# Shaping a nanobody against ribosomal silencing factor RsfS

A tryptophan sits on a strand of the bacterial ribosomal silencing factor RsfS, in a site that also offers acidic side chains, helical tyrosines and a methionine-bearing loop. Our binder is a 124-residue nanobody.

Target sequence: MIRLLWKKKADDIVLLNLKKLSSMTDYFVICSAGSDIHARVLADTVMEGLKGKAEVSHIEGYDGGKWILIDCYQVVLHIFRPEVREYYALERLWGDAPREDFPEG

Starting nanobody: QVQLVESGGGLVQAGGSLRLSCAASGRTFLINLSGWFRQAPGKEREFVAAIDLLRGSTYYADSVKGRFTISRDNAKNTVYLQMNSLKPEDTAVYYCAASFIPLEPLEESAYSYWGQGTQVTVSS

Co-folded model of the target and the binder:
Amino acid sequence: MIRLLWKKKADDIVLLNLKKLSSMTDYFVICSAGSDIHARVLADTVMEGLKGKAEVSHIEGYDGGKWILIDCYQVVLHIFRPEVREYYALERLWGDAPREDFPEG
Amino acid sequence: QVQLVESGGGLVQAGGSLRLSCAASGRTFLINLSGWFRQAPGKEREFVAAIDLLRGSTYYADSVKGRFTISRDNAKNTVYLQMNSLKPEDTAVYYCAASFIPLEPLEESAYSYWGQGTQVTVSS
């Protein structure tokens, strides 16, 4: 998942390890997209890359492109427009989770 | 994989009160928006109230402002709708709804998960 996001120029990729905080999923992956169109491209790329390899439970927010959530059971991907990401601040909400950053480049 | 079950509906006299409950099960940790909609016979389903579970913001239809209060109990994965000063016009089937994305709390299409509904009848 992170390799696909990096390949398609997702910004500020963050991995939150939720294994000790939730029994319902293992990881949040959080990233930013430069436009609504870019967010949908990231979602499309991830969905295609997961085909035949992982099961997707749910996708939400795709048409709006401001916050797209892809629930893959063990991993939940959040693709944000930067202003929405800052407003909701999921990284702060889950601040007790071990965090790993994957900057561009 | 979220299930919503409403309870607390029933028959009440005008001016009375009811509290509806919406119990969530399944992948409830992803729920960030909960809301209530209602549908009277022969009418389209309309927005009643919503709560943004990340920000704590609440939203109400103009027709219920000051009379209804939405709240939550995170320990029980339950959202409540306290309905006071009930009117015959409030008679409807009330549906609980939930979404993972809290961006459009008033929009029916923003909600991915729905309960079966509970009947509320307000007699004059």

Every structure and outcome here is computed, and none has been checked by experiment. Numbering runs sequentially along each chain, without an antibody scheme. Each mutant is built on the current lead, the best design so far, and its swaps are kept only if it does better.

## 1. I101V

In the binder's CDR3, I101 touches target E60, W67 and L69. The predicted verdict on I101V is essentially unchanged binding. Valine loses only L69, suggesting that this contact is dispensable.

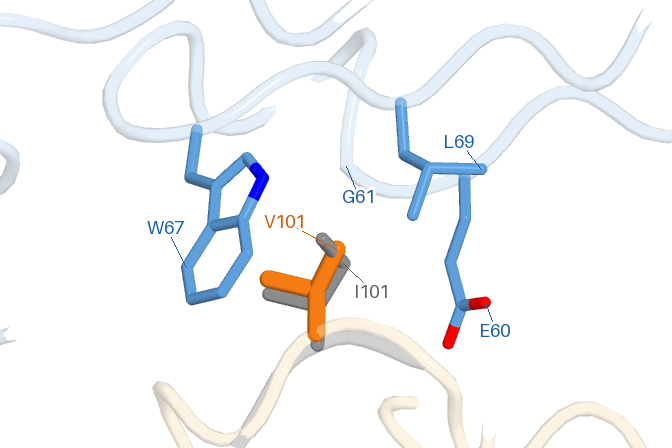
I101V, with the old side chain gray, the new one orange, and target E60, W67 and L69 blue. Each close-up shows one of several predicted models, with close polar atoms joined by dashes; the description keeps to bonds found in a majority of the models.

## 2. F29Q

F29 in CDR1 rests against target M24, T25 and F28. This mutant is predicted to bind about as tightly as the current lead. Glutamine keeps M24 and hydrogen-bonds to target S22, perhaps offsetting the lost aromatic packing.

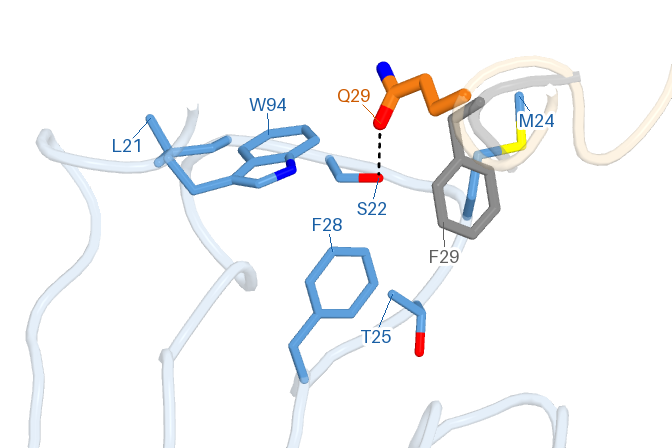
F29Q beside target S22, M24, T25 and F28.

## 3. F29Q+S99A

The same swap now accompanies one at binder S99, which hydrogen-bonds to target E60. When both are introduced, predicted binding improves, and this becomes the current lead.

Q29 again bonds to target S22. Alanine only grazes E60, but binder I101 gains a backbone hydrogen bond to that glutamate and a contact with target I68. Since F29Q alone is neutral, S99A makes the difference in this background, possibly by freeing E60 to meet the backbone.

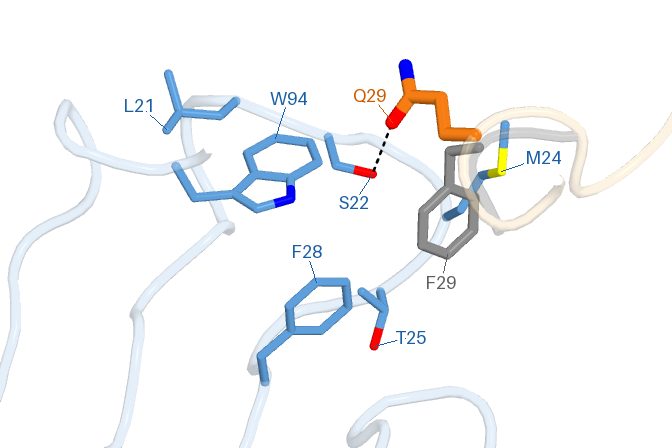
F29Q near target S22, M24 and F28.

## 4. D52M+P102T

D52 in CDR2 hydrogen-bonds to target Y88, while P102 in CDR3 lies against target W67 and Y88. Swap in both and the model gives a weaker binder. Methionine scarcely reaches Y88, and threonine gains a backbone bond to it but leaves W67. Either swap could be responsible.

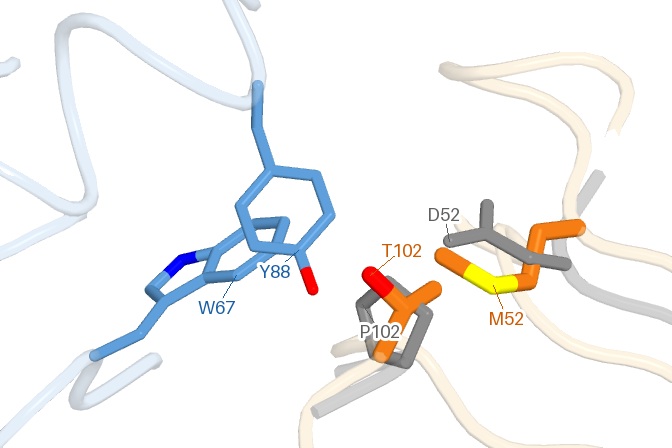
D52M+P102T with target W67 and Y88.

## 5. R27I+L103I

R27 in CDR1 forms a salt bridge with target D71 and hydrogen-bonds to the backbone of target M24 and Y73. Binder L103 touches target K66, W67 and Y88. Here is the prediction: this mutant binds far worse. I27 retains only M24 and I103 only W67, so lost polar bonds and lost packing may both contribute.

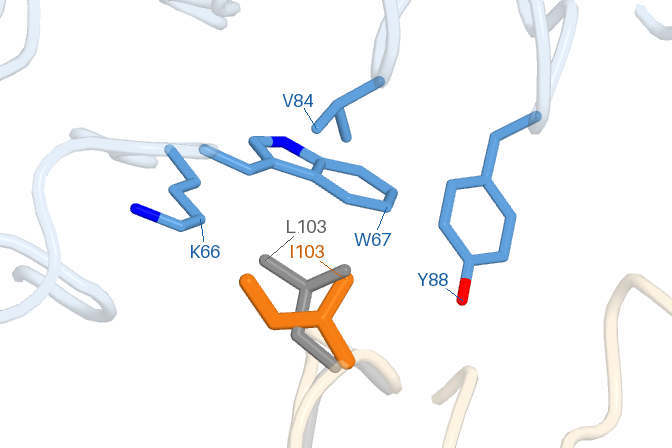
L103I among target K66, W67, V84 and Y88.

## 6. L54I

L54 in CDR2 contacts target W67, Y88 and L90. Against the target, the L54I form is predicted to perform better than the current lead, and replaces it. Isoleucine keeps both aromatics and drops L90, so the contacts alone do not explain the gain.

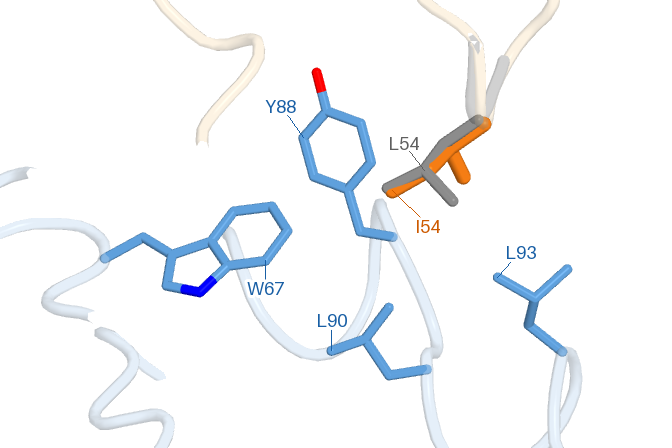
L54I beside target W67, Y88 and L90.

## 7. I54G

Binder I54 leans on target W67 and Y88. The computed verdict on I54G is greatly reduced binding. Glycine makes no lasting contact, suggesting that these rings need a hydrophobic partner here. It may also loosen the loop.

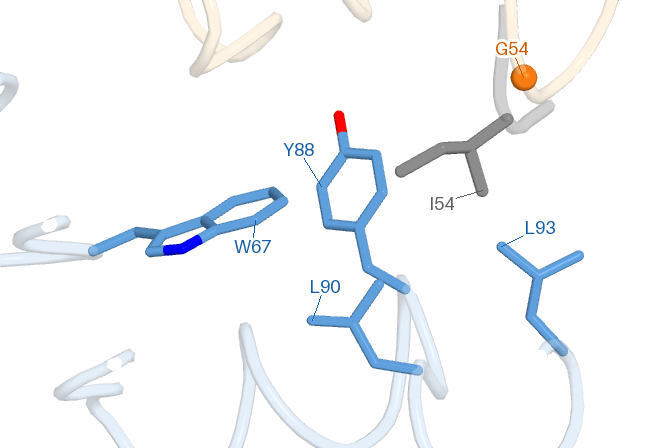
I54G beside target W67, Y88 and L90.

## 8. L30R+F100P

Binder L30 touches target F28 and V76. Binder F100 contacts target H58, E60 and L69, and bonds to E60 through its backbone. This mutant is predicted to bind far less tightly than the current lead. It cannot be placed reliably, so explanations are tentative: arginine brings charge to a hydrophobic patch, and proline has no backbone NH to donate.

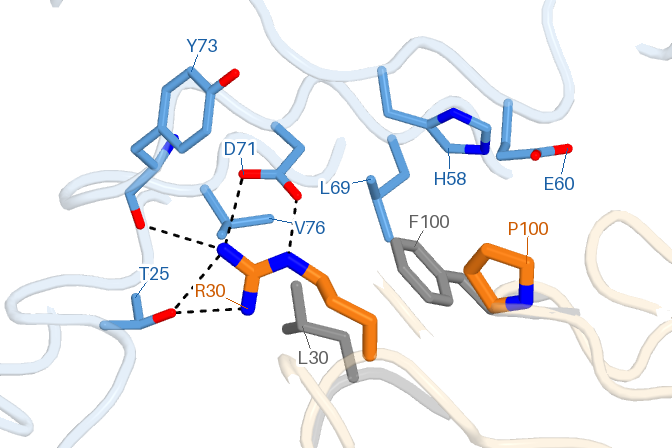
L30R+F100P with target H58, E60, L69 and V76.

## 9. D52L

Binder D52 hydrogen-bonds to target Y88. When D52L enters the current lead, modelled binding declines. Leucine merely brushes Y88, and other contacts disappear, including that of binder I54 with target W67. Like methionine earlier, leucine is a poor substitute for a carboxylate, whose bond may help position CDR2.

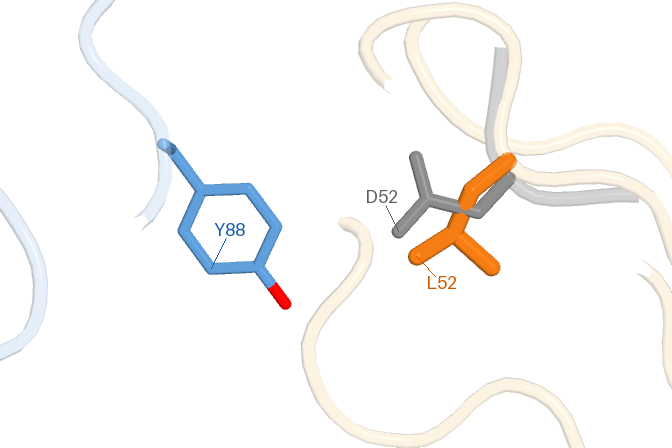
D52L next to target Y88.

## 10. Q29F+A99G

Binder Q29 meets target S22 and M24, while binder A99 skims target E60. Make both swaps and the binder is expected to end up weaker. F29 recovers its original contacts, glycine makes no steady ones, and binder F100 and I101 lose their backbone bonds to E60. Added flexibility at 99 is a plausible cause, though it is not isolated.

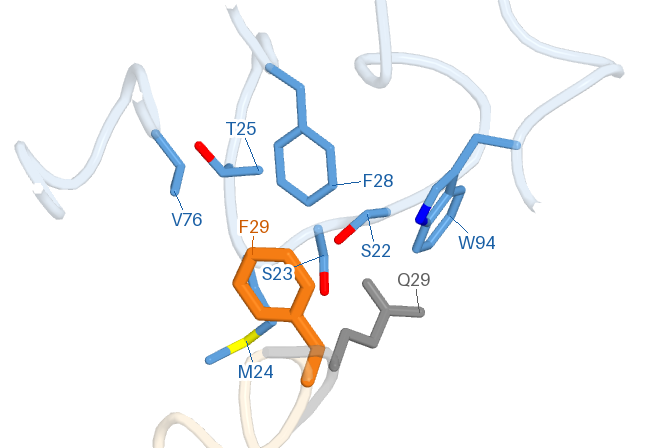
Q29F near target S22, M24, T25 and F28.

## 11. A99Y+Y113N

Binder A99 lies at the edge of target E60, and binder Y113 touches and hydrogen-bonds to target H58. The upshot for this mutant is much worse predicted binding. N113 loses H58. Y99 bonds to E60, but both backbone bonds to that glutamate vanish, so the new side chain may compete with the backbone.

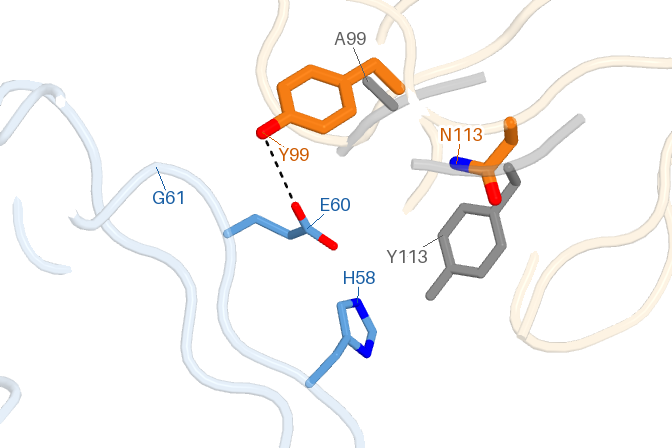
A99Y+Y113N with target H58, E60 and G61.

## 12. R27Y

Binder R27 pairs with target D71 and bonds to the target backbone at M24 and Y73. In the model, the R27Y form performs worse than the current lead. Tyrosine hydrogen-bonds to D71 and the Y73 backbone, but apparently cannot make up for the lost salt bridge and M24 bond.

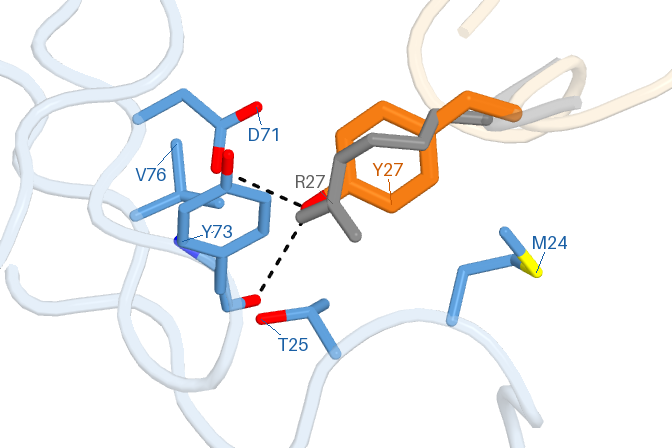
R27Y among target M24, D71 and Y73.

## 13. R27W+F100H

Binder R27 bridges to target D71, while binder F100 covers target H58, E60 and L69. The predicted verdict on this pair is reduced binding. Tryptophan touches target M24, T25, D71 and Y73 without arginine's polar bonds, and histidine loses H58. Their effects cannot be separated.

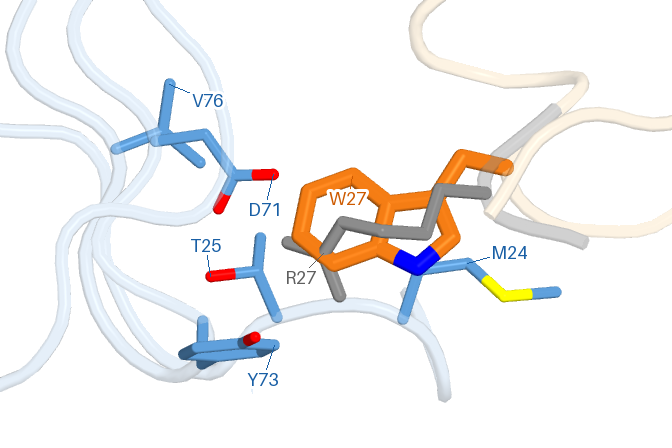
R27W among target M24, T25, D71 and Y73.

## 14. R55D+S112N

Binder R55 lies along target Y87 and Y88, bonding to the Y87 backbone. Binder S112 hydrogen-bonds to target H58 and E60. This mutant is computed to bind much less tightly than the current lead.

D55 still bonds to Y87 but leaves Y88. N112 keeps E60 and loses H58, while the CDR3 backbone bonds to E60 disappear. Shorter reach at 55 and disturbance around the glutamate are both plausible costs.

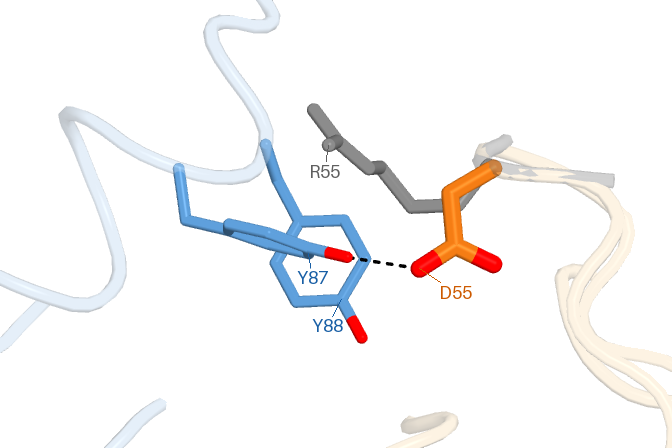
R55D beside target Y87 and Y88.

## 15. R55Y+L103V

Binder R55 contacts target Y87 and Y88, and binder L103 now touches target W67, V84 and Y88. With these swaps introduced, predicted binding declines. Tyrosine preserves arginine's contacts, valine keeps only W67, and binder D52 loses its bond to Y88. Valine may be too short, although neither swap is tested alone.

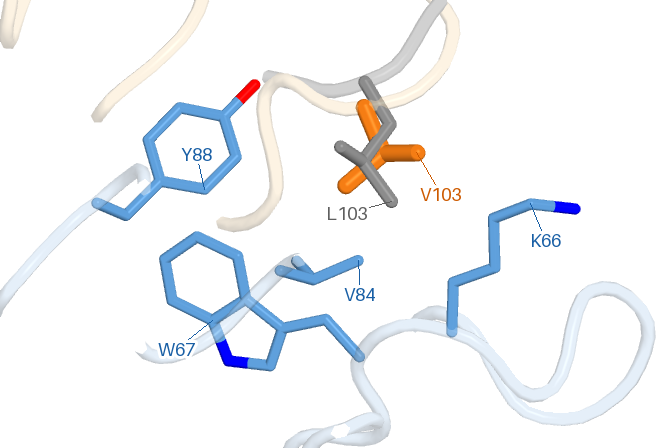
L103V among target W67, V84 and Y88.

## 16. L30I+F100I

Binder L30 sits against target F28 and V76, and binder F100 against target H58, E60 and L69. Swap in isoleucine at both and the prediction is a far weaker binder. No trustworthy arrangement emerges, so contacts cannot explain the result. Branching close to the backbone might fit poorly at either position.

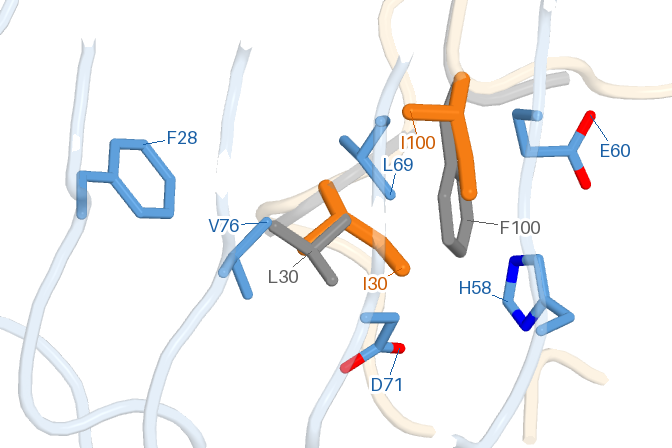
L30I+F100I with target F28, H58, E60, L69 and V76.

## 17. R27M

Binder R27 links target D71 with the backbone of target M24 and Y73. Here is the model's answer on R27M: it binds worse. Methionine touches M24 and D71 without polar bonds. As with the other replacements here, bulk seems insufficient without arginine's charged, hydrogen-donating tip.

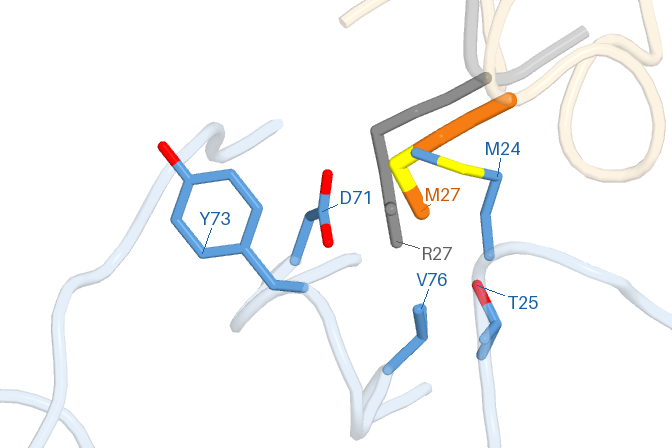
R27M among target M24, D71 and Y73.

## 18. R55K+F100M

Binder R55 engages target Y87 and Y88, while binder F100 meets target H58, E60 and L69. This form is predicted to perform better than the current lead, and both swaps are kept. Lysine and methionine preserve those contacts, including the backbone hydrogen bonds, while binder I101 loses target I68. The contacts do not reveal why the pair helps or which swap matters.

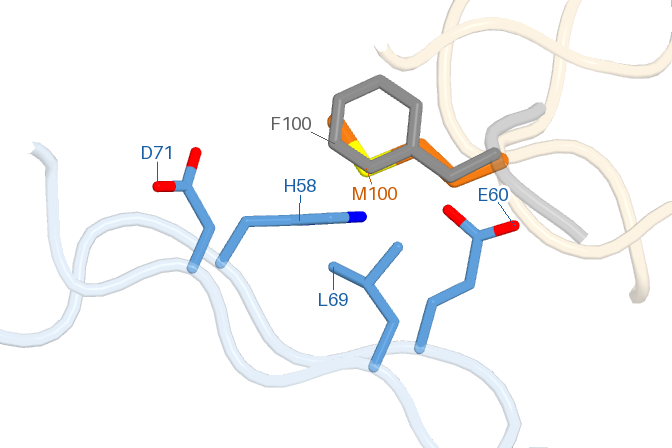
F100M beside target H58, E60 and L69.

## 19. L30F+K55L

Binder L30 touches target F28 and V76, and binder K55 bonds to the backbone of target Y87. The computed verdict on L30F+K55L is reduced binding. Phenylalanine adds target M24 and T25, while leucine touches target Y87 and Y88 without the hydrogen bond. That loss, or crowding at 30, may outweigh the added packing.

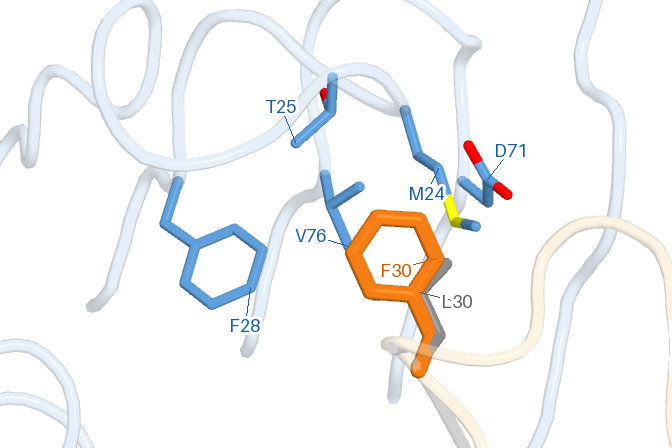
L30F among target M24, T25, F28 and V76.

## What this target wants

The best design is mutant 18, carrying F29Q+L54I+R55K+S99A+F100M. It is predicted to bind far better than the start, with a confidently modelled interface.

Final sequence: QVQLVESGGGLVQAGGSLRLSCAASGRTQLINLSGWFRQAPGKEREFVAAIDLIKGSTYYADSVKGRFTISRDNAKNTVYLQMNSLKPEDTAVYYCAAAMIPLEPLEESAYSYWGQGTQVTVSS

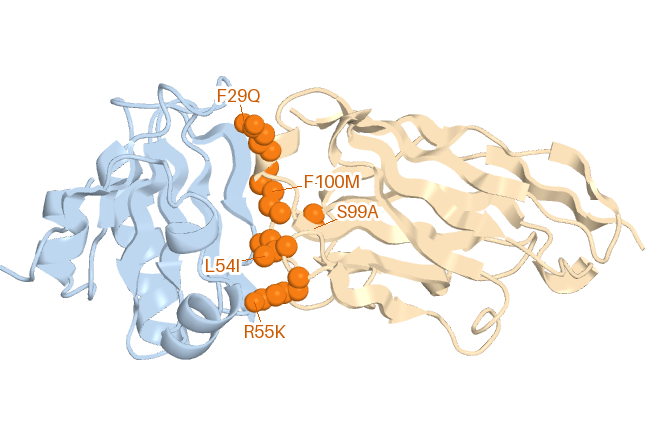
The final complex, with the target pale blue, the binder pale orange and side chains changed from the start as orange spheres.

In CDR1, the predictions favor arginine at 27 for target D71 and the nearby backbone, and retain leucine at 30 against target F28 and V76. Position 29 accepts glutamine or phenylalanine.

In CDR2, they favor aspartate at 52 to bond with target Y88, isoleucine at 54 against target W67 and Y88, and a long hydrogen-bond donor such as lysine at 55 for the backbone of target Y87.

In CDR3, they favor alanine at 99, with the backbone of binder M100 and I101 bonding to target E60. Binder P102 and L103 supply hydrophobic packing around target Y88, while binder S112 and Y113 meet target E60 and H58.

The predictions argue against removing the charged groups at 27 and 52 or the side chain at 54. Less directly, paired swaps warn against disturbing the backbone bonds to target E60, shortening binder 103, or changing 30 and 100 together.